# Fitting a minibinder to the strands of a peptidase A2 domain protein

The binder covers a surface made mostly of β-strands, where exposed backbone offers hydrogen bonds and tyrosine, valine and leucine side chains offer nonpolar contact. This surface belongs to the target, a peptidase A2 domain-containing protein from a Rhodothermaceae bacterium.

Target sequence: MPSFESTIQNNQPLLTVQVSIPNSNLPNSSAGFVALLDTGAQLTSLSPKVPQTLGLMQIGTGTIVPASGQHINVPKFHVRIDIPIATNVQLKGGGQYQSAYLQGKDMDVFQLPFQPPNYDVLLGMDFISLFHITLFRGRFILSN

Starting binder, 64 residues: DEMKLYRVKAKVKPELFGEDIEADVDLEIPLDEEEAEKGELWFMLPDPDGKQKLVPVKIEPEEV

Here is the predicted structure of the unmutated complex.
Amino acid sequence: MPSFESTIQNNQPLLTVQVSIPNSNLPNSSAGFVALLDTGAQLTSLSPKVPQTLGLMQIGTGTIVPASGQHINVPKFHVRIDIPIATNVQLKGGGQYQSAYLQGKDMDVFQLPFQPPNYDVLLGMDFISLFHITLFRGRFILSN
Amino acid sequence: DEMKLYRVKAKVKPELFGEDIEADVDLEIPLDEEEAEKGELWFMLPDPDGKQKLVPVKIEPEEV
């Protein structure tokens, strides 16, 4: 089954995702970022580093309520987020080669009002729900 | 954003050891209508240095 699979370290399921400007062939229109998989978040968010790195254009604002309970207005962006899904390809003449393809979606995301120490993308259920998810004994799997 | 299951068959050319090697891909993957109409998947393929790079591959998805 085509999937992404990794270990959970320090109780954090982290992975590298591709963030890109949808439908753009401009230089620097995409880059890889560390993401935290967070089933407790409804919406996906970006650290301030992501819009700065990609030169994202703000499309609006949203409101978030952090643990302090105080409403904070934050920028909103439209991006494409993809993860690498492992798959096998068949070589002519026999044998297999393990490759990966990008799978994800175009989506609106919010900018976090702070820089997390060890990730730049907070993947919420709006992204995670594209996949079957398995969390088991220190591992996580996102599959088609 | 309605996702449907598509059958995707494509040929890819990983650049292994300086040789042109053709490989076949046969996938069933969920795509939305816009992705299916775009007809493109990005694959991570090795270059001659053994590093992975993203390569766009033309696809003709068939709804399952």

The binder's second strand and the loop before it pair with the backbone of target Gln90 and Lys92, while its third strand pairs with target Ala100 and Leu102. Its first helix brings charged residues near target Arg80 and Asp106.

All structures and effects on binding described here come from computation, not from measurement. Each mutant is built on the current lead, the best design so far, and compared with it. Mutations always refer to the binder.

## Along the paired strands

Problem: L45F puts an aromatic ring on the binder's third strand. How does the interface respond?

Solution: The modelled interaction gets much stronger, and this mutant becomes the current lead. Leu45 only grazes target Ser99, whereas Phe45 rests against both Ser99 and Tyr97. The larger ring probably fills space that leucine cannot, outweighing contacts lost elsewhere with target Thr87, Ala100 and Leu102.

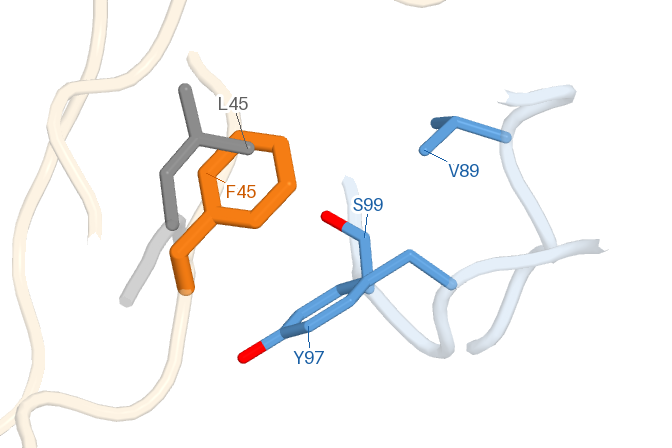
L45F is shown with the old side chain in gray, the new one in orange, and target Val89, Tyr97 and Ser99 in blue. These views use one predicted model apiece and draw its polar contacts as dashes; the text counts only contacts that most of the models share.

Problem: What happens when A23L enlarges a small side chain on the second strand?

Solution: The change is computed to be unfavorable and is dropped. Ala23 touches target Val89 and Leu91, and leucine keeps those partners while also reaching Tyr97. The added contact does not explain the loss, though the bulk may crowd the paired strands.

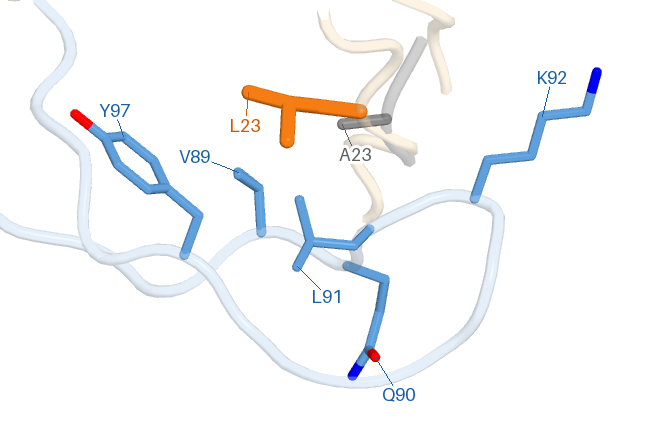
A23L is shown with target Val89, Gln90, Leu91, Lys92 and Tyr97.

Problem: Farther along that strand, I29K introduces a positive charge. What is the effect?

Solution: Predicted binding is essentially unchanged, so Ile29 stays. Lysine preserves the contact with target Tyr101 and adds packing and a hydrogen bond to Gln103. Meanwhile binder Pro30 loses its backbone hydrogen bond to Gln103, so gains and losses may cancel.

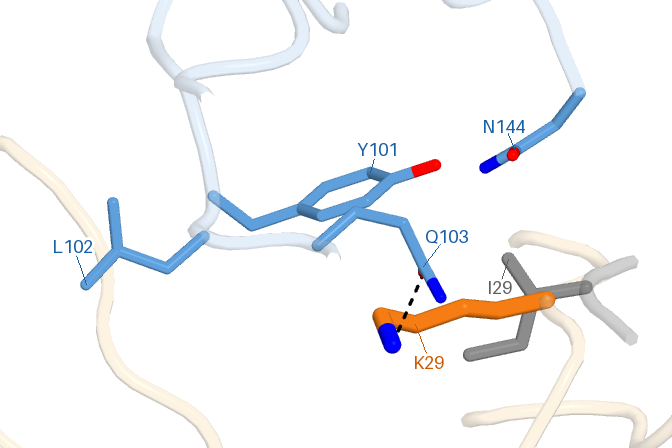
I29K appears beside target Tyr101, Leu102, Gln103 and Asn144.

Problem: P30I replaces the neighboring proline on the second strand. How does this mutant fare?

Solution: The modelled interaction gets stronger, and P30I joins L45F in the current lead. Like proline, Ile30 touches target Asn144 and hydrogen bonds through its backbone to Gln103. It adds a backbone bond to Asn144, and binder Ile29 now meets Gln103. Removing the proline ring frees a backbone NH and relaxes the local geometry, which plausibly helps.

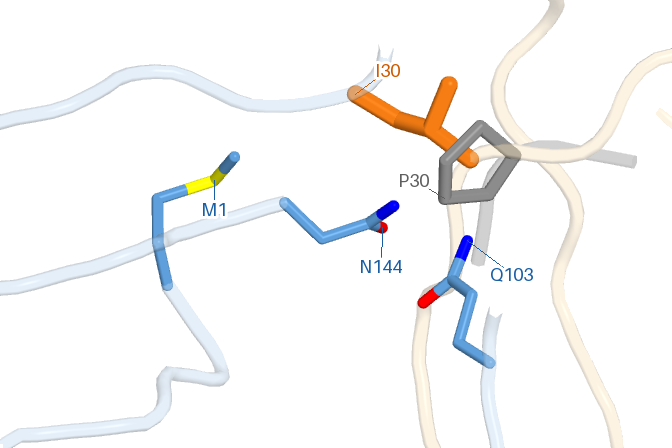
P30I is drawn with target Met1, Gln103 and Asn144.

Problem: What does L41V, a shortening on the third strand, do?

Solution: It is computed to be strongly unfavorable, and Leu41 remains. Leucine's faint contact with target Leu102 gives way to valine's contact with Tyr101. Binder Ile29 and Ile30 also lose their packing against target Gln103 and Asn144, suggesting that the cost is indirect.

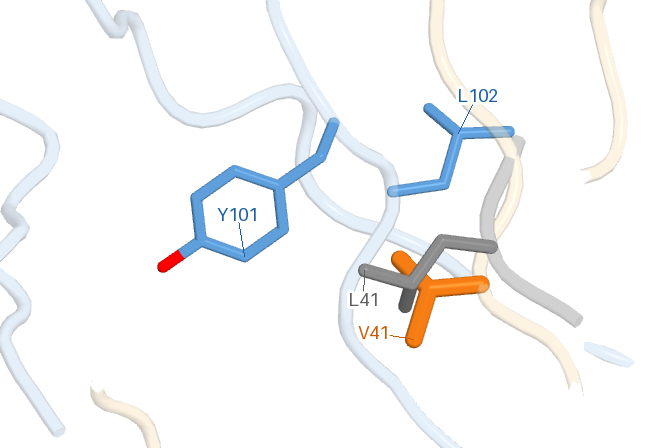
L41V is shown near target Tyr101 and Leu102.

Problem: With Ile30 now in place, how does A23L on the second strand perform?

Solution: The modelled interaction gets much weaker, and the mutant is set aside. Leucine again adds target Tyr97 to alanine's partners, Val89 and Leu91. Some like-charge pairings between the binder's helix and the target also disappear, so the contacts alone give no reason for the drop.

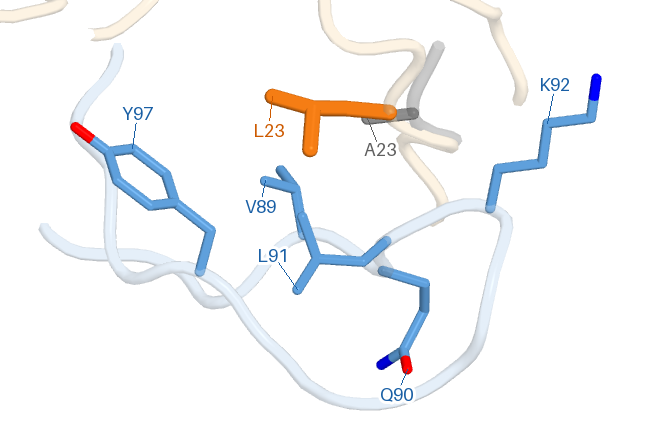
A23L appears with target Val89 through Lys92 and Tyr97.

## Around target Tyr97 and Tyr101

Problem: L27I moves a side-chain branch closer to the backbone of the second strand. What follows?

Solution: Predicted binding weakens, so Leu27 is kept. Both isomers lie against target Tyr101, and no change in contacts accounts for the difference. Leucine's shape may simply suit the ring better.

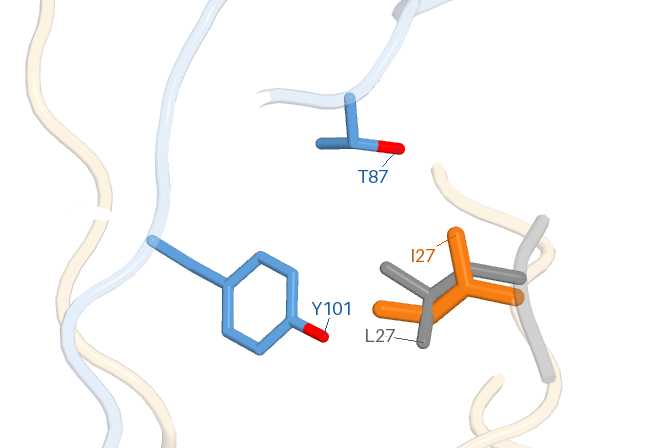
L27I is shown with target Thr87 and Tyr101.

Problem: How does P46I, which replaces a third-strand proline, turn out?

Solution: This mutation is computed to be unfavorable and is not retained. Pro46 rests on target Tyr97, while isoleucine trades that packing for a backbone hydrogen bond to the same residue. Binder Trp42 gains target Leu26 and Pro27, but binder Ile29 loses Gln103. Proline often sits well against aromatic rings, and that fit may be worth more here than the new bond.

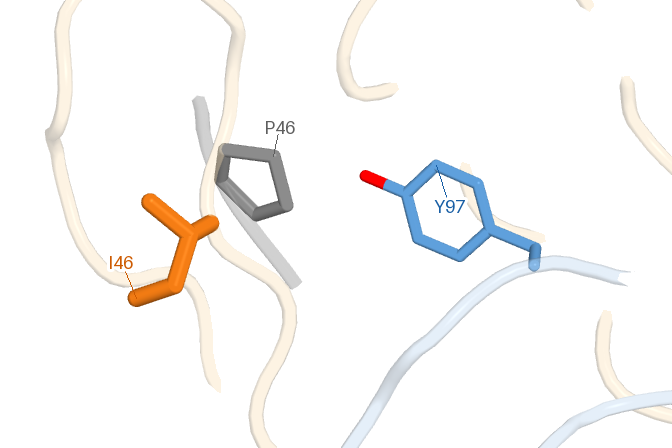
P46I is drawn beside target Tyr97.

Problem: L27G removes a second-strand side chain altogether. What is the result?

Solution: A much weaker modelled interaction leaves the current lead in place. Glycine has no lasting contact with the target, so leucine's contribution at target Tyr101 is gone, and binder Ile29 slips off Gln103. Glycine's flexibility may also loosen the strand.

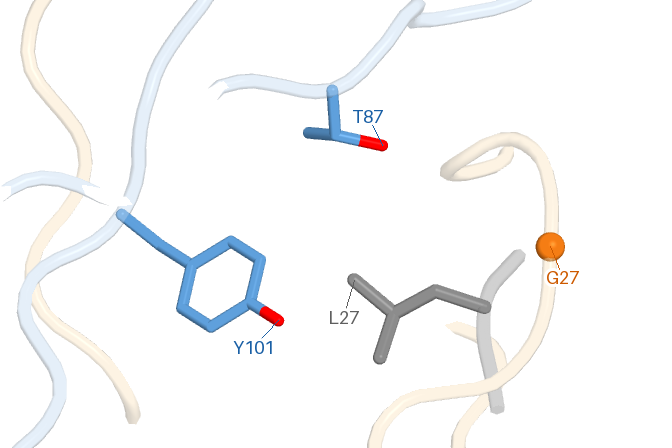
L27G appears with target Thr87 and Tyr101.

Problem: What does I29K do now that its second-strand neighbor is Ile30?

Solution: The modelled interaction gets weaker, and Ile29 stays. Lysine still touches target Tyr101 but exchanges isoleucine's packing against Gln103 for a hydrogen bond. Binder Ile30 loses its backbone bonds to target Gln103 and Asn144. This segment probably has more to lose than it does with Pro30, where the same mutation is neutral.

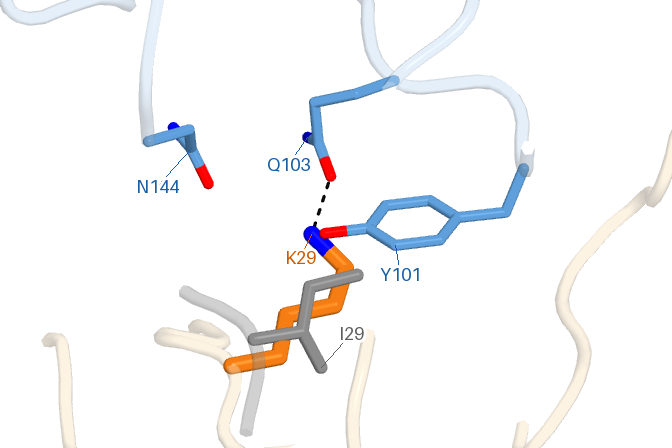
I29K is shown with target Tyr101, Gln103 and Asn144.

Problem: A23V places a compact, branched residue on the second strand. How does it compare?

Solution: It is computed to be highly unfavorable and is discarded. Valine touches the same target residues as alanine, Val89 and Leu91, while farther away binder Lys38 loses a salt bridge to target Asp106. Together with the leucine mutants, this suggests that position 23 has little room beyond a methyl group.

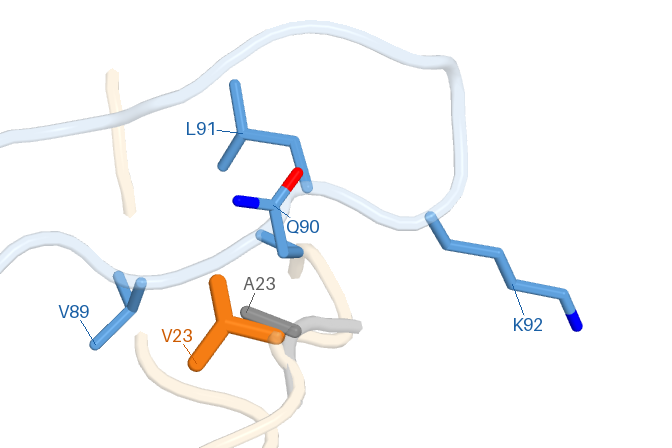
A23V is drawn with target Val89, Gln90, Leu91 and Lys92.

Problem: What happens when L27Q brings a polar amide to the second strand?

Solution: Predicted binding falls sharply, and Leu27 remains. Glutamine leaves target Tyr101 to touch Pro2 and hydrogen bond with Thr87, and binder Ile29 loses its contact with Gln103. The new polar bond apparently cannot replace leucine's nonpolar fit against the tyrosine.

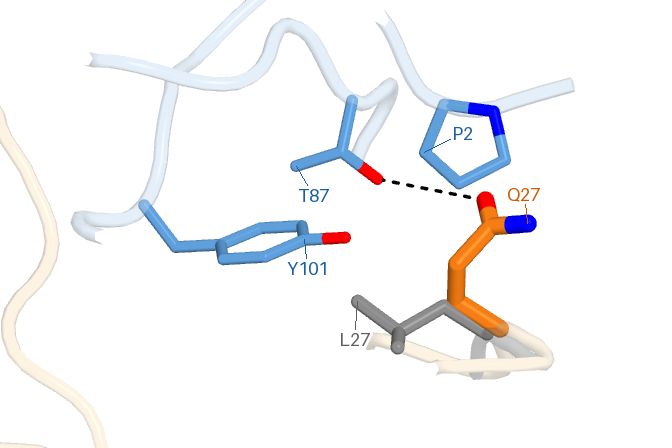
L27Q is shown among target Pro2, Thr87 and Tyr101.

Problem: F45V swaps a third-strand ring for a short branched side chain. What comes of it?

Solution: The modelled interaction gets far weaker, so Phe45 is retained. In the current lead, the ring spans target Val89, Tyr97 and Ser99, and valine holds on to none of them. Binder Leu16 also loses Tyr97, and binder Ala23 loses Val89, which suggests that the ring supports a whole nonpolar cluster.

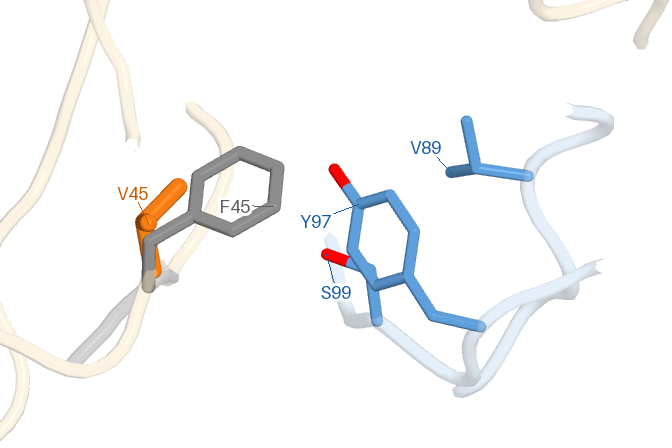
F45V appears with target Val89, Tyr97 and Ser99.

## The binder's loop and the adjoining strands

Problem: E22S removes a negative charge from the loop just before the second strand. What is its effect?

Solution: The mutation is computed to be unfavorable, and Glu22 stays. Serine keeps both the backbone pairing and the packing with target Lys92, but binder Leu16 and Ala23 lose target Tyr97 and Val89, respectively. Glutamate forms a salt bridge with Lys92 in the starting design, so lost charge attraction may contribute too.

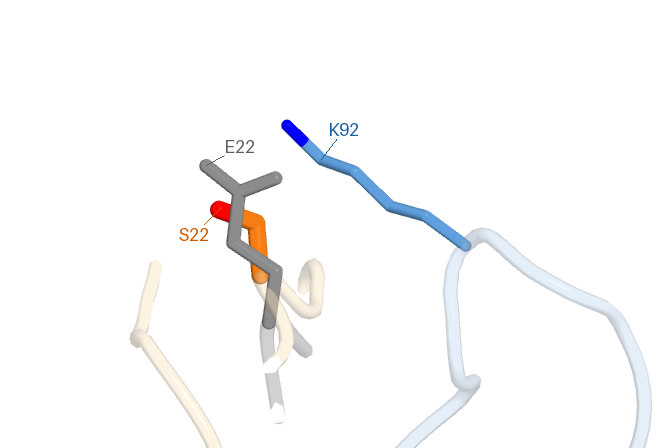
E22S is drawn next to target Lys92.

Problem: L16I exchanges a loop leucine for its isomer. How does the design respond?

Solution: The modelled interaction gets stronger, making L16I+P30I+L45F the current lead. Either side chain contacts target Tyr97, while elsewhere binder Trp42 gains target Leu26 and Pro27. Those gains also occur in the unfavorable P46I and A23V mutants, so the contacts do not fully explain the improvement.

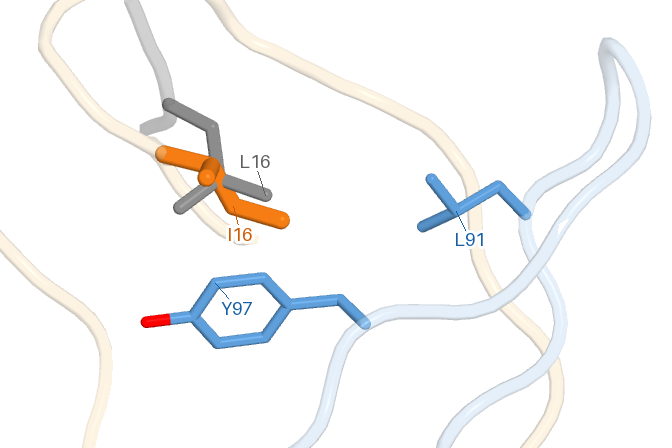
L16I is shown with target Leu91 and Tyr97.

Problem: How does the second-strand mutation I29K behave in a design carrying Ile16?

Solution: Predicted binding weakens, and the mutant is dropped. Lysine keeps target Tyr101 and hydrogen bonds to Gln103 and Asn144, but it gives up isoleucine's packing against Gln103. Binder Ile30 loses its backbone bonds to Gln103 and Asn144 as well as its packing against Asn144. The lysine seems to compete with its neighbor for these partners.

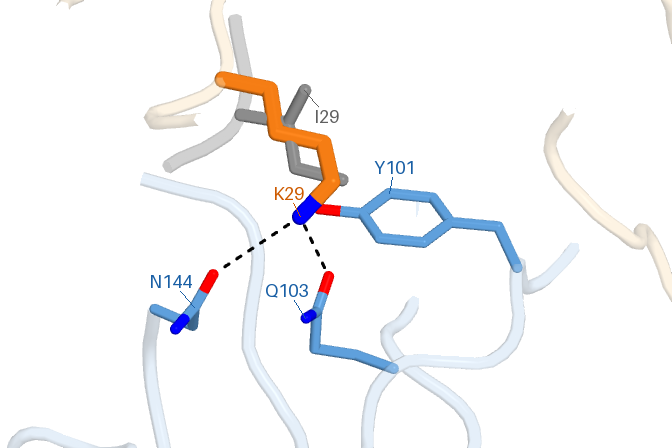
I29K appears beside target Tyr101, Gln103 and Asn144.

Problem: What does L27I on the second strand do in this same background?

Solution: It is again computed to be unfavorable, so Leu27 stays. Contact with target Tyr101 persists, while binder Trp42 loses target Leu26 and Pro27. Because the earlier L27I mutant suffers without that loss, side-chain shape is the likelier common cause.

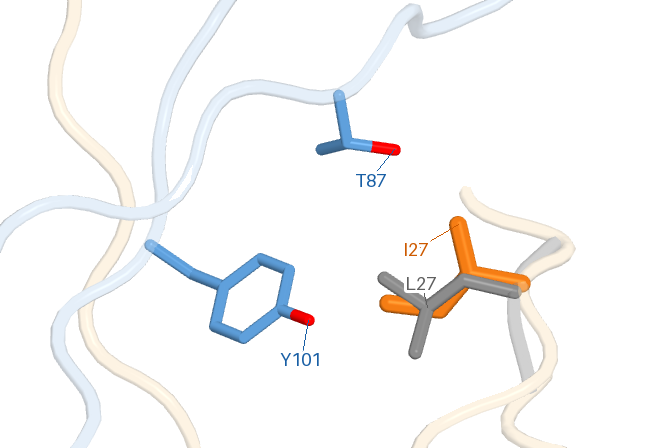
L27I is drawn near target Thr87 and Tyr101.

Problem: M44V puts a β-branched residue in place of a flexible one on the third strand. What results?

Solution: The modelled interaction gets weaker, and Met44 is kept. Valine preserves the backbone hydrogen bonds to target Ser99 and Ala100 and adds packing against Ala100 and Leu102. However, binder Phe45 loses target Val89, and disturbing that ring may cost more than the local gain.

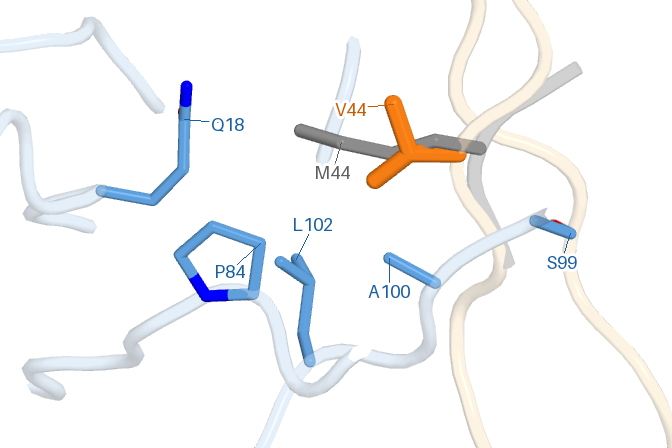
M44V is shown with target Gln18, Pro84, Ser99, Ala100 and Leu102.

## The interface as a whole

The best design overall is L16I+P30I+L45F. Its modelled interaction is much stronger than that of the starting binder, and its interface is predicted with confidence.

Final binder sequence: DEMKLYRVKAKVKPEIFGEDIEADVDLEIILDEEEAEKGELWFMFPDPDGKQKLVPVKIEPEEV

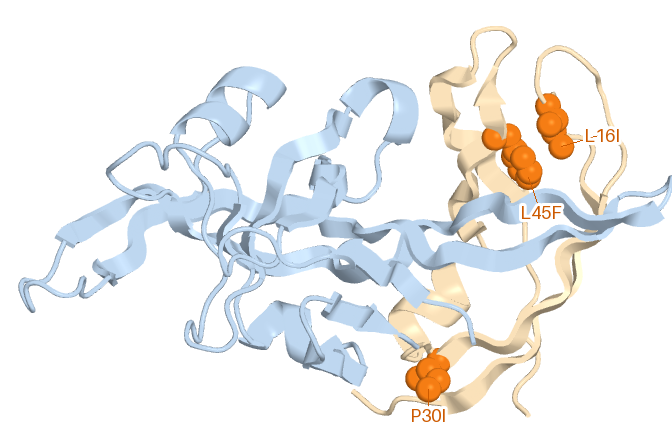
The final complex shows the target in pale blue and the binder in pale orange, with side chains that differ from the start as orange spheres.

The predictions favor a binder that pairs backbone to backbone with this target. Binder Glu22 and Asp24 meet target Lys92 and Gln90, and binder Trp42 and Met44 meet target Leu102 and Ala100. Isoleucine is preferred to proline at binder position 30, where the backbone bonds to target Gln103 and Asn144.

On that framework, they favor nonpolar side chains of particular shapes. Binder position 45 does best with an aromatic ring across target Val89, Tyr97 and Ser99, with binder Ile16 and Pro46 also meeting Tyr97. Binder Leu27 and Ile29 cover target Tyr101, and a small alanine at position 23 suits target Val89 and Leu91. Glutamate at position 22 complements target Lys92.

The changes predicted to hurt this design are enlarging Ala23, shrinking Phe45, putting valine at 41 or 44, isoleucine at 46 or serine at 22, and making Leu27 β-branched, polar or glycine. Lysine at 29 is also disfavored beside Ile30. An added contact or hydrogen bond is often computed to be a poor trade here when it displaces existing packing or backbone bonds.